Researcher: The target is RelE, an addiction module toxin from Moraxella. Its sequence is: MTFIETSIFTKAIKELFDDDEYRKIQNELLNDPQKGDLIQGTGGLRKIRFGRNSGKSSGVRILYYYTDEFGRIYLFAVYPKSVKDNITNAEKAVFKTLITILKQELKNG

The starting binder is this nanobody: QLQLVESGGGLVQAGGSMRLSCAASRNILLYDMGWHRQAPGKQRELVAKIGVLGADYADSVKGRFTISRDNTKNTVYLQMNSLKVEDTAVYYCAAEDIFRGPVYWGQGTQVTVSS

Folding the sequences together gives this model.
Amino acid sequence: MTFIETSIFTKAIKELFDDDEYRKIQNELLNDPQKGDLIQGTGGLRKIRFGRNSGKSSGVRILYYYTDEFGRIYLFAVYPKSVKDNITNAEKAVFKTLITILKQELKNG
Amino acid sequence: QLQLVESGGGLVQAGGSMRLSCAASRNILLYDMGWHRQAPGKQRELVAKIGVLGADYADSVKGRFTISRDNTKNTVYLQMNSLKVEDTAVYYCAAEDIFRGPVYWGQGTQVTVSS
Repeated sequence: MTFIETSIFTKAIKELFDDDEYRKIQNELLNDPQKGDLIQGTGGLRKIRFGRNSGKSSGVRILYYYTDEFGRIYLFAVYPKSVKDNITNAEKAVFKTLITILKQELKNG
Repeated sequence: QLQLVESGGGLVQAGGSMRLSCAASRNILLYDMGWHRQAPGKQRELVAKIGVLGADYADSVKGRFTISRDNTKNTVYLQMNSLKVEDTAVYYCAAEDIFRGPVYWGQGTQVTVSS
């Protein structure tokens, strides 16, 4: 199983969590990659929620795509609920196109 | 290789508007697309970028410049309004692979704002 991060995800996860907290998130995704809710109209994008350390009330959301066939988890974004509640229909359409391209790239090589 | 071709630069009076275009040879959704600029004697600076979750802008251009894209044409645009003499620079299109790949640059287009 391989994690593949966008540049945006890498920057944001470092601002939100320390290394030990992020390792726990990675382990949860490894144990159950399908735990996140599928977002309709995206071709397989999932949203999962994680809590933050003691003393913080707001959780974070991770947008990711999991492919069992190739053993990969693509980590697109992480953010607190206060920054963004739900992705828009326009964003869903963009993710659908992006995930379709990723699926084709994986099949071709 | 990703190829980027800028167009739309030129001379414009202060207070005027101009639209830059950047045509890409591959699907732009695989990249964080952006515009950078370099004035004479200055370092190249980010002006605007657009990815799958939206756009970001330098403070100096917020409210005046708009980045947008047409995914069917693999083209990114920079609409520049309320232009100032300080906006005079060579503007470069840039594409960064969303998974931390190489950065590709266009050859640049000159924007000159006269008073």

Where is the site?

Modeller: It spans the target's N-terminal region, around Ser7, strand residues including Tyr74 and Phe76, and a helix carrying Val94, Leu98 and Glu105. Numbering is sequential along each chain, not an antibody scheme. All structures and outcomes are computed rather than measured, and may be mistaken.

Researcher: The binder's Leu29, in CDR1, rests against the target's Val94 and Thr97. Does Leu29Gln make a weaker binder?

Modeller: Yes, it is predicted to be weaker, so the start remains the running best. Glutamine meets target Ile101 instead, and its polar amide probably suits this greasy helix face less well.

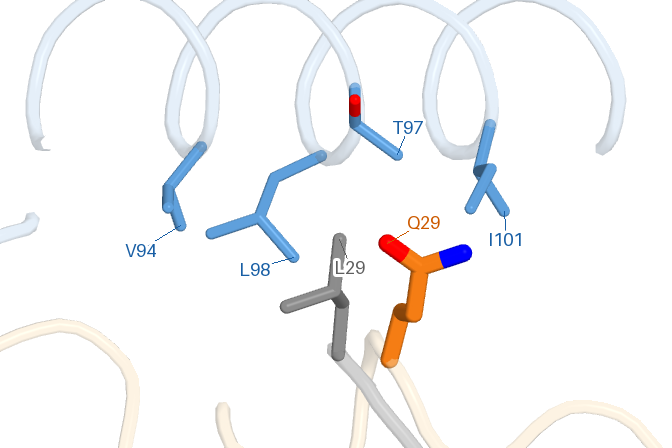
Leu29Gln beside target Val94, Thr97 and Ile101, with the old side chain gray, the new orange and target residues blue. Each close-up shows one of several predicted models, with close polar atoms joined by dashes; the discussion ignores those that don't recur across predictions.

Researcher: Val52, in CDR2, touches target Val94 and Phe95. How does Val52Arg compare?

Modeller: It probably matches the running best, and is not kept. Arginine retains both contacts and adds target Leu98, its hydrocarbon stem apparently standing in for valine.

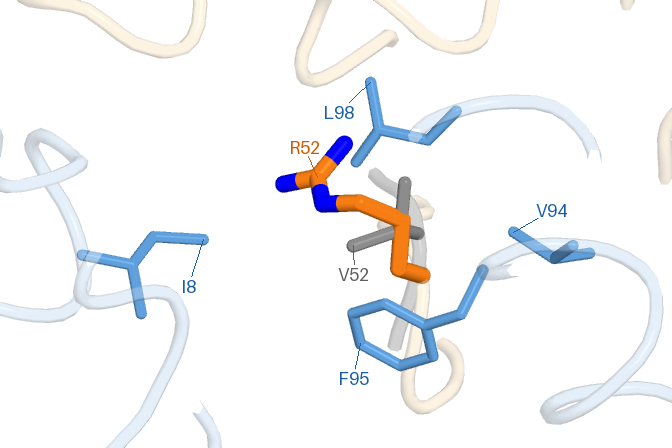
Val52Arg with target Val94, Phe95 and Leu98.

Researcher: Arg100, in CDR3, lies against target Ser7. Does Arg100Ser bind more tightly or more loosely?

Modeller: Neither, in the prediction, so arginine stays. Serine hydrogen-bonds to Ser7, perhaps merely replacing bonds to water.

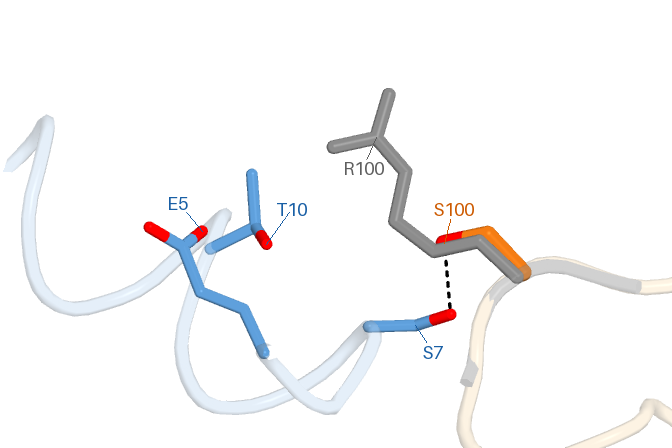
Arg100Ser near target Glu5, Ser7 and Thr10.

Researcher: CDR2's Gly54 has no stable contact, while CDR3's Ile98 touches target Leu98 and shares a backbone hydrogen bond with Ser7. Is binding preserved, improved or reduced by Gly54Met with Ile98Asn?

Modeller: Predicted binding is greatly improved, and this candidate becomes the running best. Met54 reaches target Tyr79, Asn98 meets target Thr6, and the binder's Asp32 gains hydrogen bonds to Ser7, though some helix contacts go. Added packing and polar anchoring may both help, but neither substitution can be credited alone.

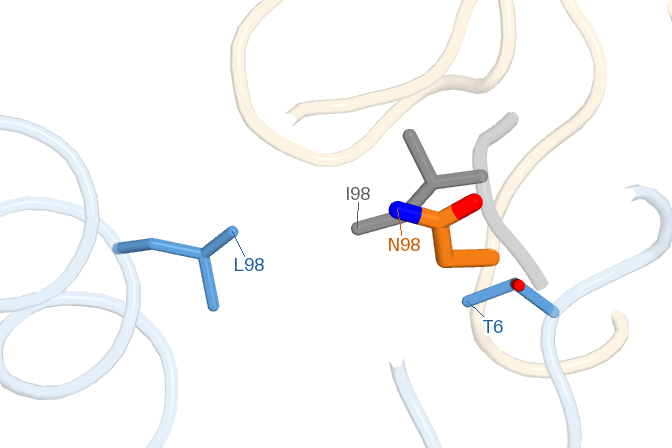
Ile98Asn with target Thr6 and Leu98.

Researcher: Leu53, in CDR2, now nestles among target Lys84, Ile87 and Glu91. Does Leu53Trp reduce affinity?

Modeller: Yes, predicted affinity falls sharply, and no reliable binding arrangement emerges. Tryptophan may be too bulky here.

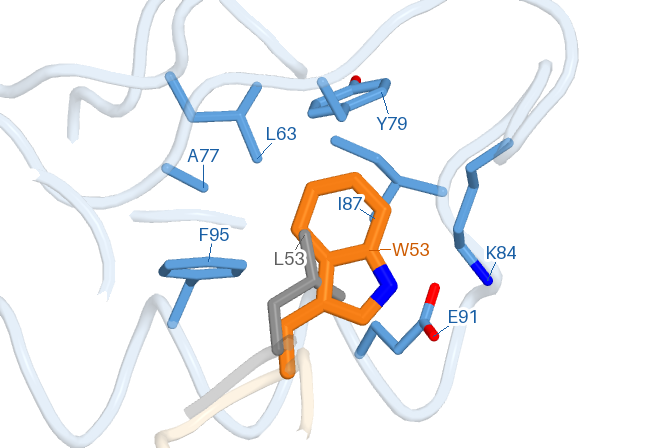
Leu53Trp among target Lys84, Ile87 and Glu91.

Researcher: Glu96, in CDR3, only grazes target Ser7. Does Glu96His weaken binding?

Modeller: No, it is modelled as equivalent, and is not kept. Histidine settles against Ser7 and binder Arg100 gains a salt bridge to target Glu105, without evident benefit.

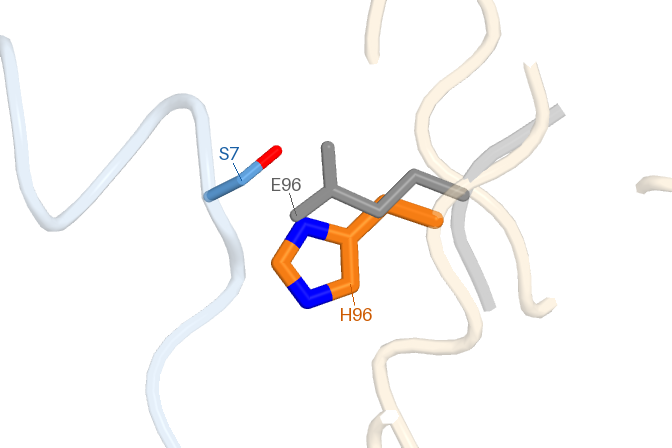
Glu96His beside target Ser7.

Researcher: How does Glu96Leu, at that same position, compare?

Modeller: It probably underperforms the running best. Leucine also just brushes Ser7, while binder Arg100 comes near target Arg72. Charge repulsion or an exposed greasy side chain could be the cost.

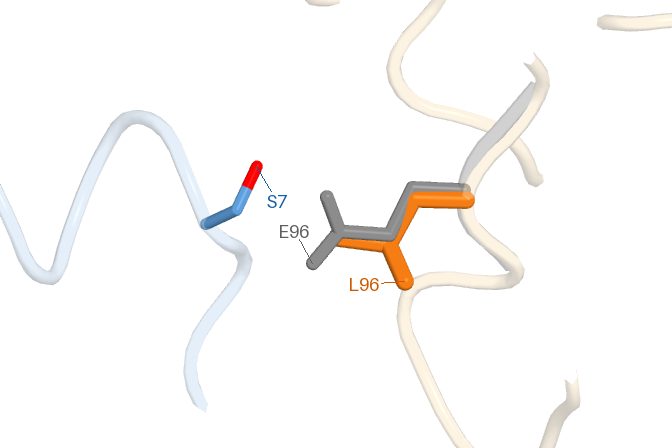
Glu96Leu beside target Ser7.

Researcher: CDR2's Asp56 forms a salt bridge with target Lys11 but lies near the like-charged Glu15. CDR3's Phe99 contacts target Ile4, Tyr74, Phe76 and Leu102. Is binding tighter or looser with Asp56Tyr and Phe99Ile?

Modeller: It is expected to be about the same, so neither is kept. Tyr56 touches Lys11 without the bridge, and Ile99 holds only Tyr74 and Leu102. Relief of the repulsion, plus a bridge from binder Arg100 to target Glu105, may offset those losses.

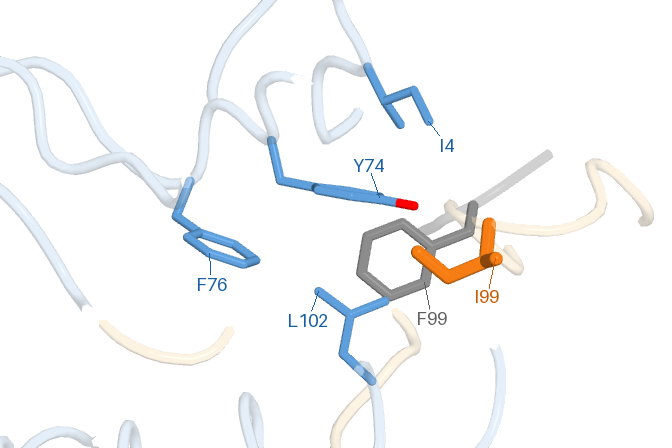
Phe99Ile with target Ile4, Tyr74, Phe76 and Leu102.

Researcher: Back at the binder's Glu96, on the fringe of target Ser7, does Glu96Thr preserve, improve or reduce binding?

Modeller: Predicted binding is preserved, and glutamate stays. Threonine hardly reaches Ser7 either. The position seems to tolerate polar side chains better than leucine.

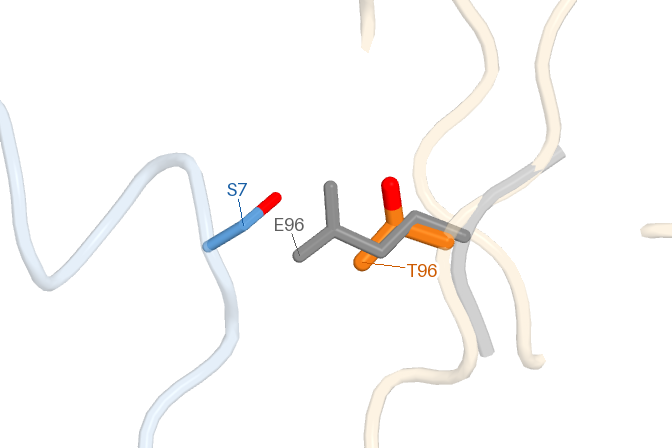
Glu96Thr beside target Ser7.

Researcher: Leu30, in CDR1, leans on target Leu98 and Ile101. Does Leu30Arg reduce affinity?

Modeller: No, it raises predicted affinity, giving a new running best. Arginine trades that packing for a salt bridge with target Glu105, and binder Phe99 shifts toward Leu98 and Ile101. Charge pairing beside the hydrophobic patch is the likely gain.

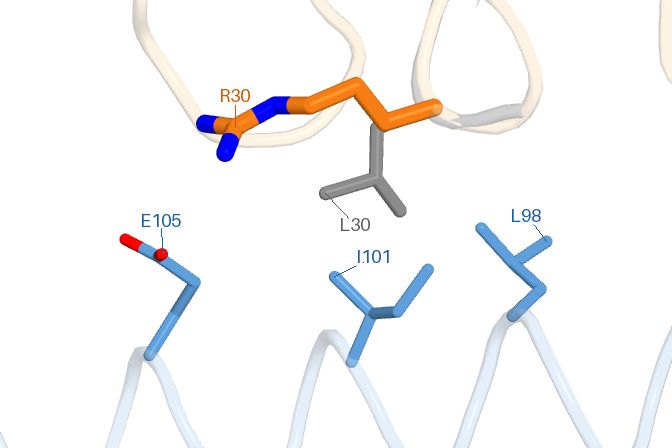
Leu30Arg with target Leu98, Ile101 and Glu105.

Researcher: Binder Leu53 touches target Tyr79, Lys84, Ile87, Glu91 and Phe95, and binder Asp56 still pairs with Lys11. Do Leu53Lys and Asp56Arg together make a weaker binder?

Modeller: Yes, far weaker by prediction, with no dependable placement on the target. Both put positive charge near a target lysine, which may repel, though their effects cannot be separated.

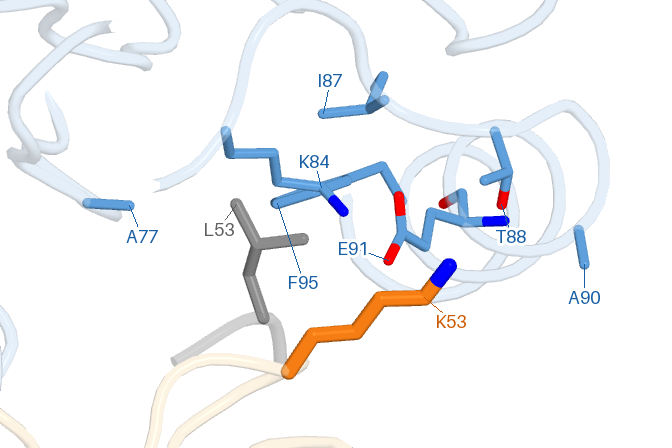
Leu53Lys laid onto the earlier design's pose, near target Lys84, Ile87, Glu91 and Phe95.

Researcher: Asp32, in CDR1, hydrogen-bonds to the target's Ser7 side chain and the backbone of Ser7 and Ile8. How does Asp32Trp compare?

Modeller: It probably falls far below the running best, and its position on the target is uncertain. A bulky indole presumably cannot replace a small carboxylate that accepts those bonds.

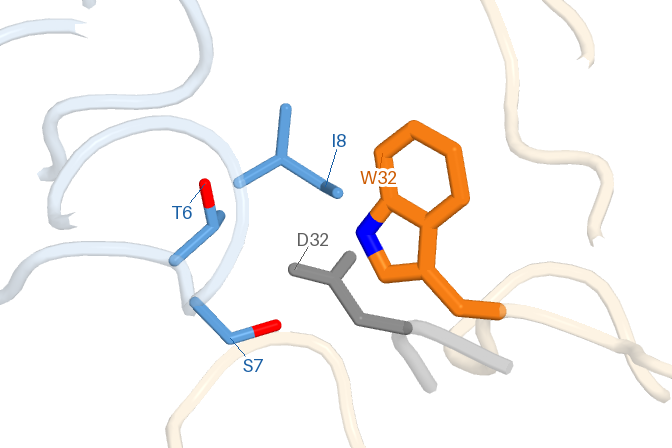
Asp32Trp with target Thr6, Ser7 and Ile8.

Researcher: Ala55, in CDR2, skims target Ile8. Does Ala55Met tighten or loosen binding?

Modeller: Neither, as modelled, so alanine stays. Methionine finds no lasting contact, and extra packing by binder Leu29 and Met54 brings no clear advantage.

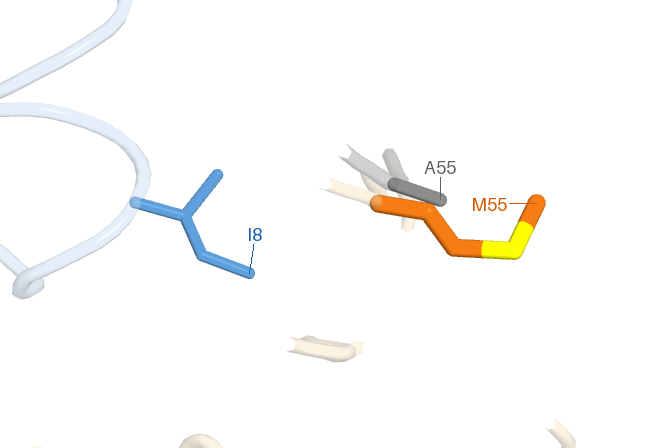
Ala55Met near target Ile8.

Researcher: Binder Leu29 now touches target Thr97, Leu98 and Ile101, and binder Val52 touches Val94 and Phe95. Is binding preserved, improved or reduced by Leu29Ile with Val52Arg?

Modeller: Improved, in the prediction, and both enter the running best. Ile29 covers target Val94, Thr97 and Leu98, while Arg52 covers Val94, Phe95 and Leu98, plausibly fitting the helix more closely. Val52Arg alone is neutral in the starting design, so the gain could reflect isoleucine, the pairing or the changed surroundings.

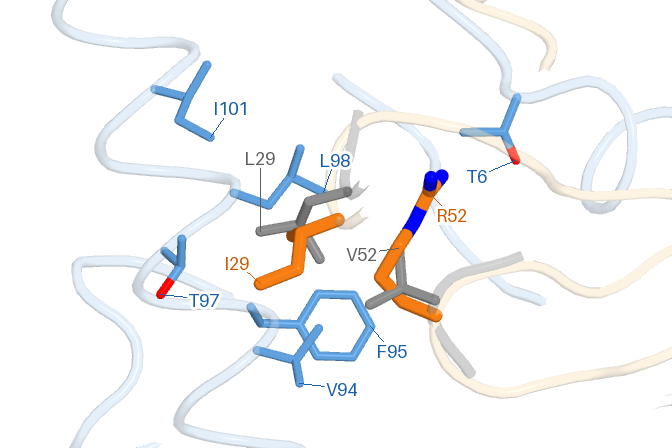
Leu29Ile and Val52Arg with target Val94, Phe95, Thr97 and Leu98.

Researcher: The binder's Pro102, in CDR3, makes no consistent target contact. Does Pro102Asp reduce affinity?

Modeller: No, computed affinity rises, and this candidate becomes the running best. Aspartate makes no consistent contact either, so the contacts do not explain the gain.

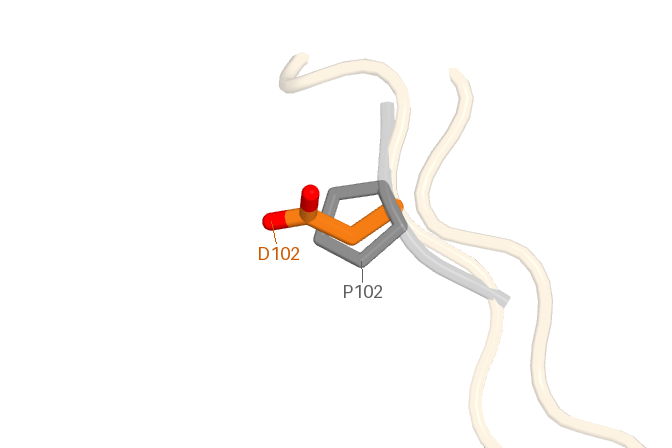
Pro102Asp, with no target residue close enough to draw.

Researcher: Binder Ile29 sits on target Val94, Thr97 and Leu98, and binder Leu53 on Tyr79, Lys84, Ile87 and Glu91. Do Ile29Thr and Leu53Val weaken binding?

Modeller: Yes, the pair is predicted to be weaker and is dropped. Thr29 loses Val94, and Val53 keeps Glu91 but otherwise shifts to target Leu63 and Phe95. The smaller side chains probably fill these surfaces less well.

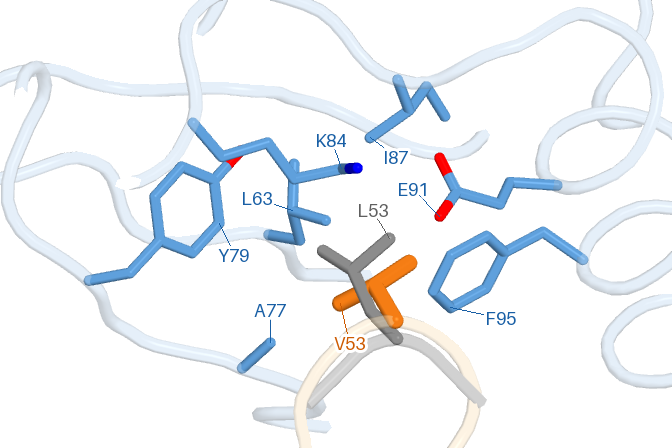
Leu53Val among target Leu63, Tyr79, Lys84, Ile87, Glu91 and Phe95.

Researcher: Binder Arg30 pairs with target Glu105, and binder Asp32 bonds to Ser7 and Ile8. How does Arg30Ile with Asp32Ile compare?

Modeller: It probably underperforms the running best by a wide margin, and yields no trustworthy complex. Isoleucine can supply neither the salt bridge nor the side-chain hydrogen bonds, and either loss could matter.

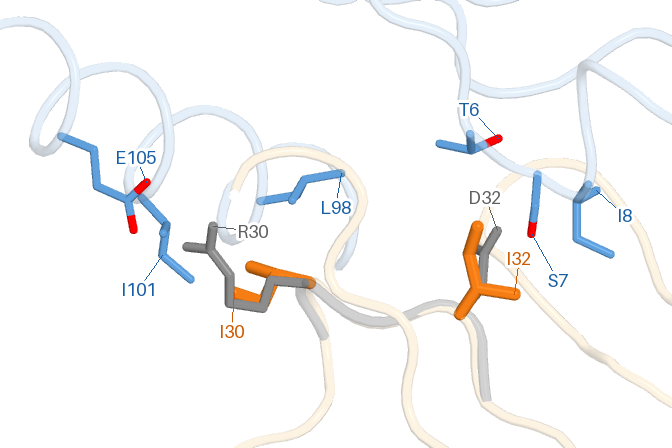
Arg30Ile and Asp32Ile laid onto the earlier design's pose, near target Ser7, Ile8 and Glu105.

Researcher: With binder Ile29 on target Val94, Thr97 and Leu98, and binder Asp32 holding Ser7 and Ile8, do Ile29Met and Asp32Thr give tighter or looser binding?

Modeller: Much looser binding is predicted, with no settled orientation. Losing the carboxylate is a plausible cause, as in the other Asp32 substitutions, though methionine may contribute.

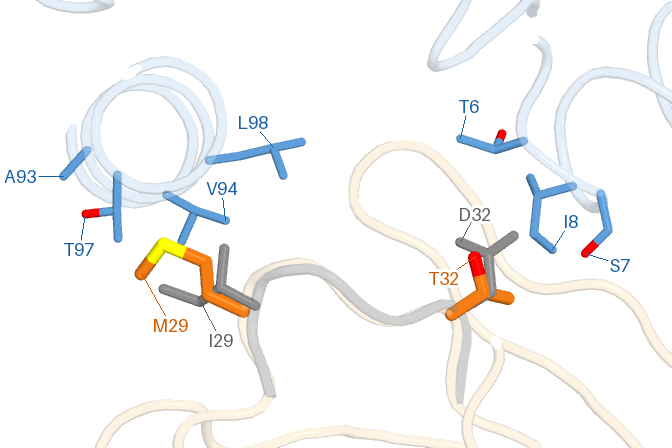
Ile29Met and Asp32Thr laid onto the earlier design's pose, near target Ser7, Ile8, Val94 and Leu98.

Researcher: Which candidate is best overall?

Modeller: The one carrying Leu29Ile, Leu30Arg, Val52Arg, Gly54Met, Ile98Asn and Pro102Asp, predicted to bind far better than the start, with a confidently modelled interface. Its sequence is: QLQLVESGGGLVQAGGSMRLSCAASRNIIRYDMGWHRQAPGKQRELVAKIGRLMADYADSVKGRFTISRDNTKNTVYLQMNSLKVEDTAVYYCAAEDNFRGDVYWGQGTQVTVSS

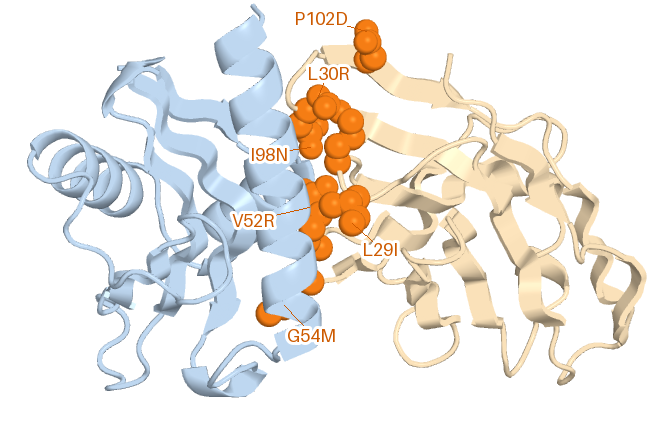
The whole final complex, with the target pale blue, the binder pale orange and side chains that differ from the start as orange spheres.

Researcher: What does this target want from a binder?

Modeller: The predictions favor hydrophobic packing flanked by polar anchors. Against the target helix, they favor a nonpolar side chain such as isoleucine at binder position 29, valine or arginine's stem at 52, and arginine at 30 to pair with target Glu105. Binder Phe99 spans the helix and strands, while Leu53 and Met54 cover the patch around target Tyr79 and Lys84. At target Ser7, they favor hydrogen bonding from binder Asp32, supported by Asn98, although Asn98 and Met54 are only assessed together. Aspartate is also preferred at binder position 102, for unclear reasons.

They disfavor replacing Asp32, or putting glutamine at 29, tryptophan at 53 or leucine at 96. On the evidence of paired substitutions, they also argue against shrinking 29 and 53 together, or placing positive charges at 53 and 56 beside the target's lysines.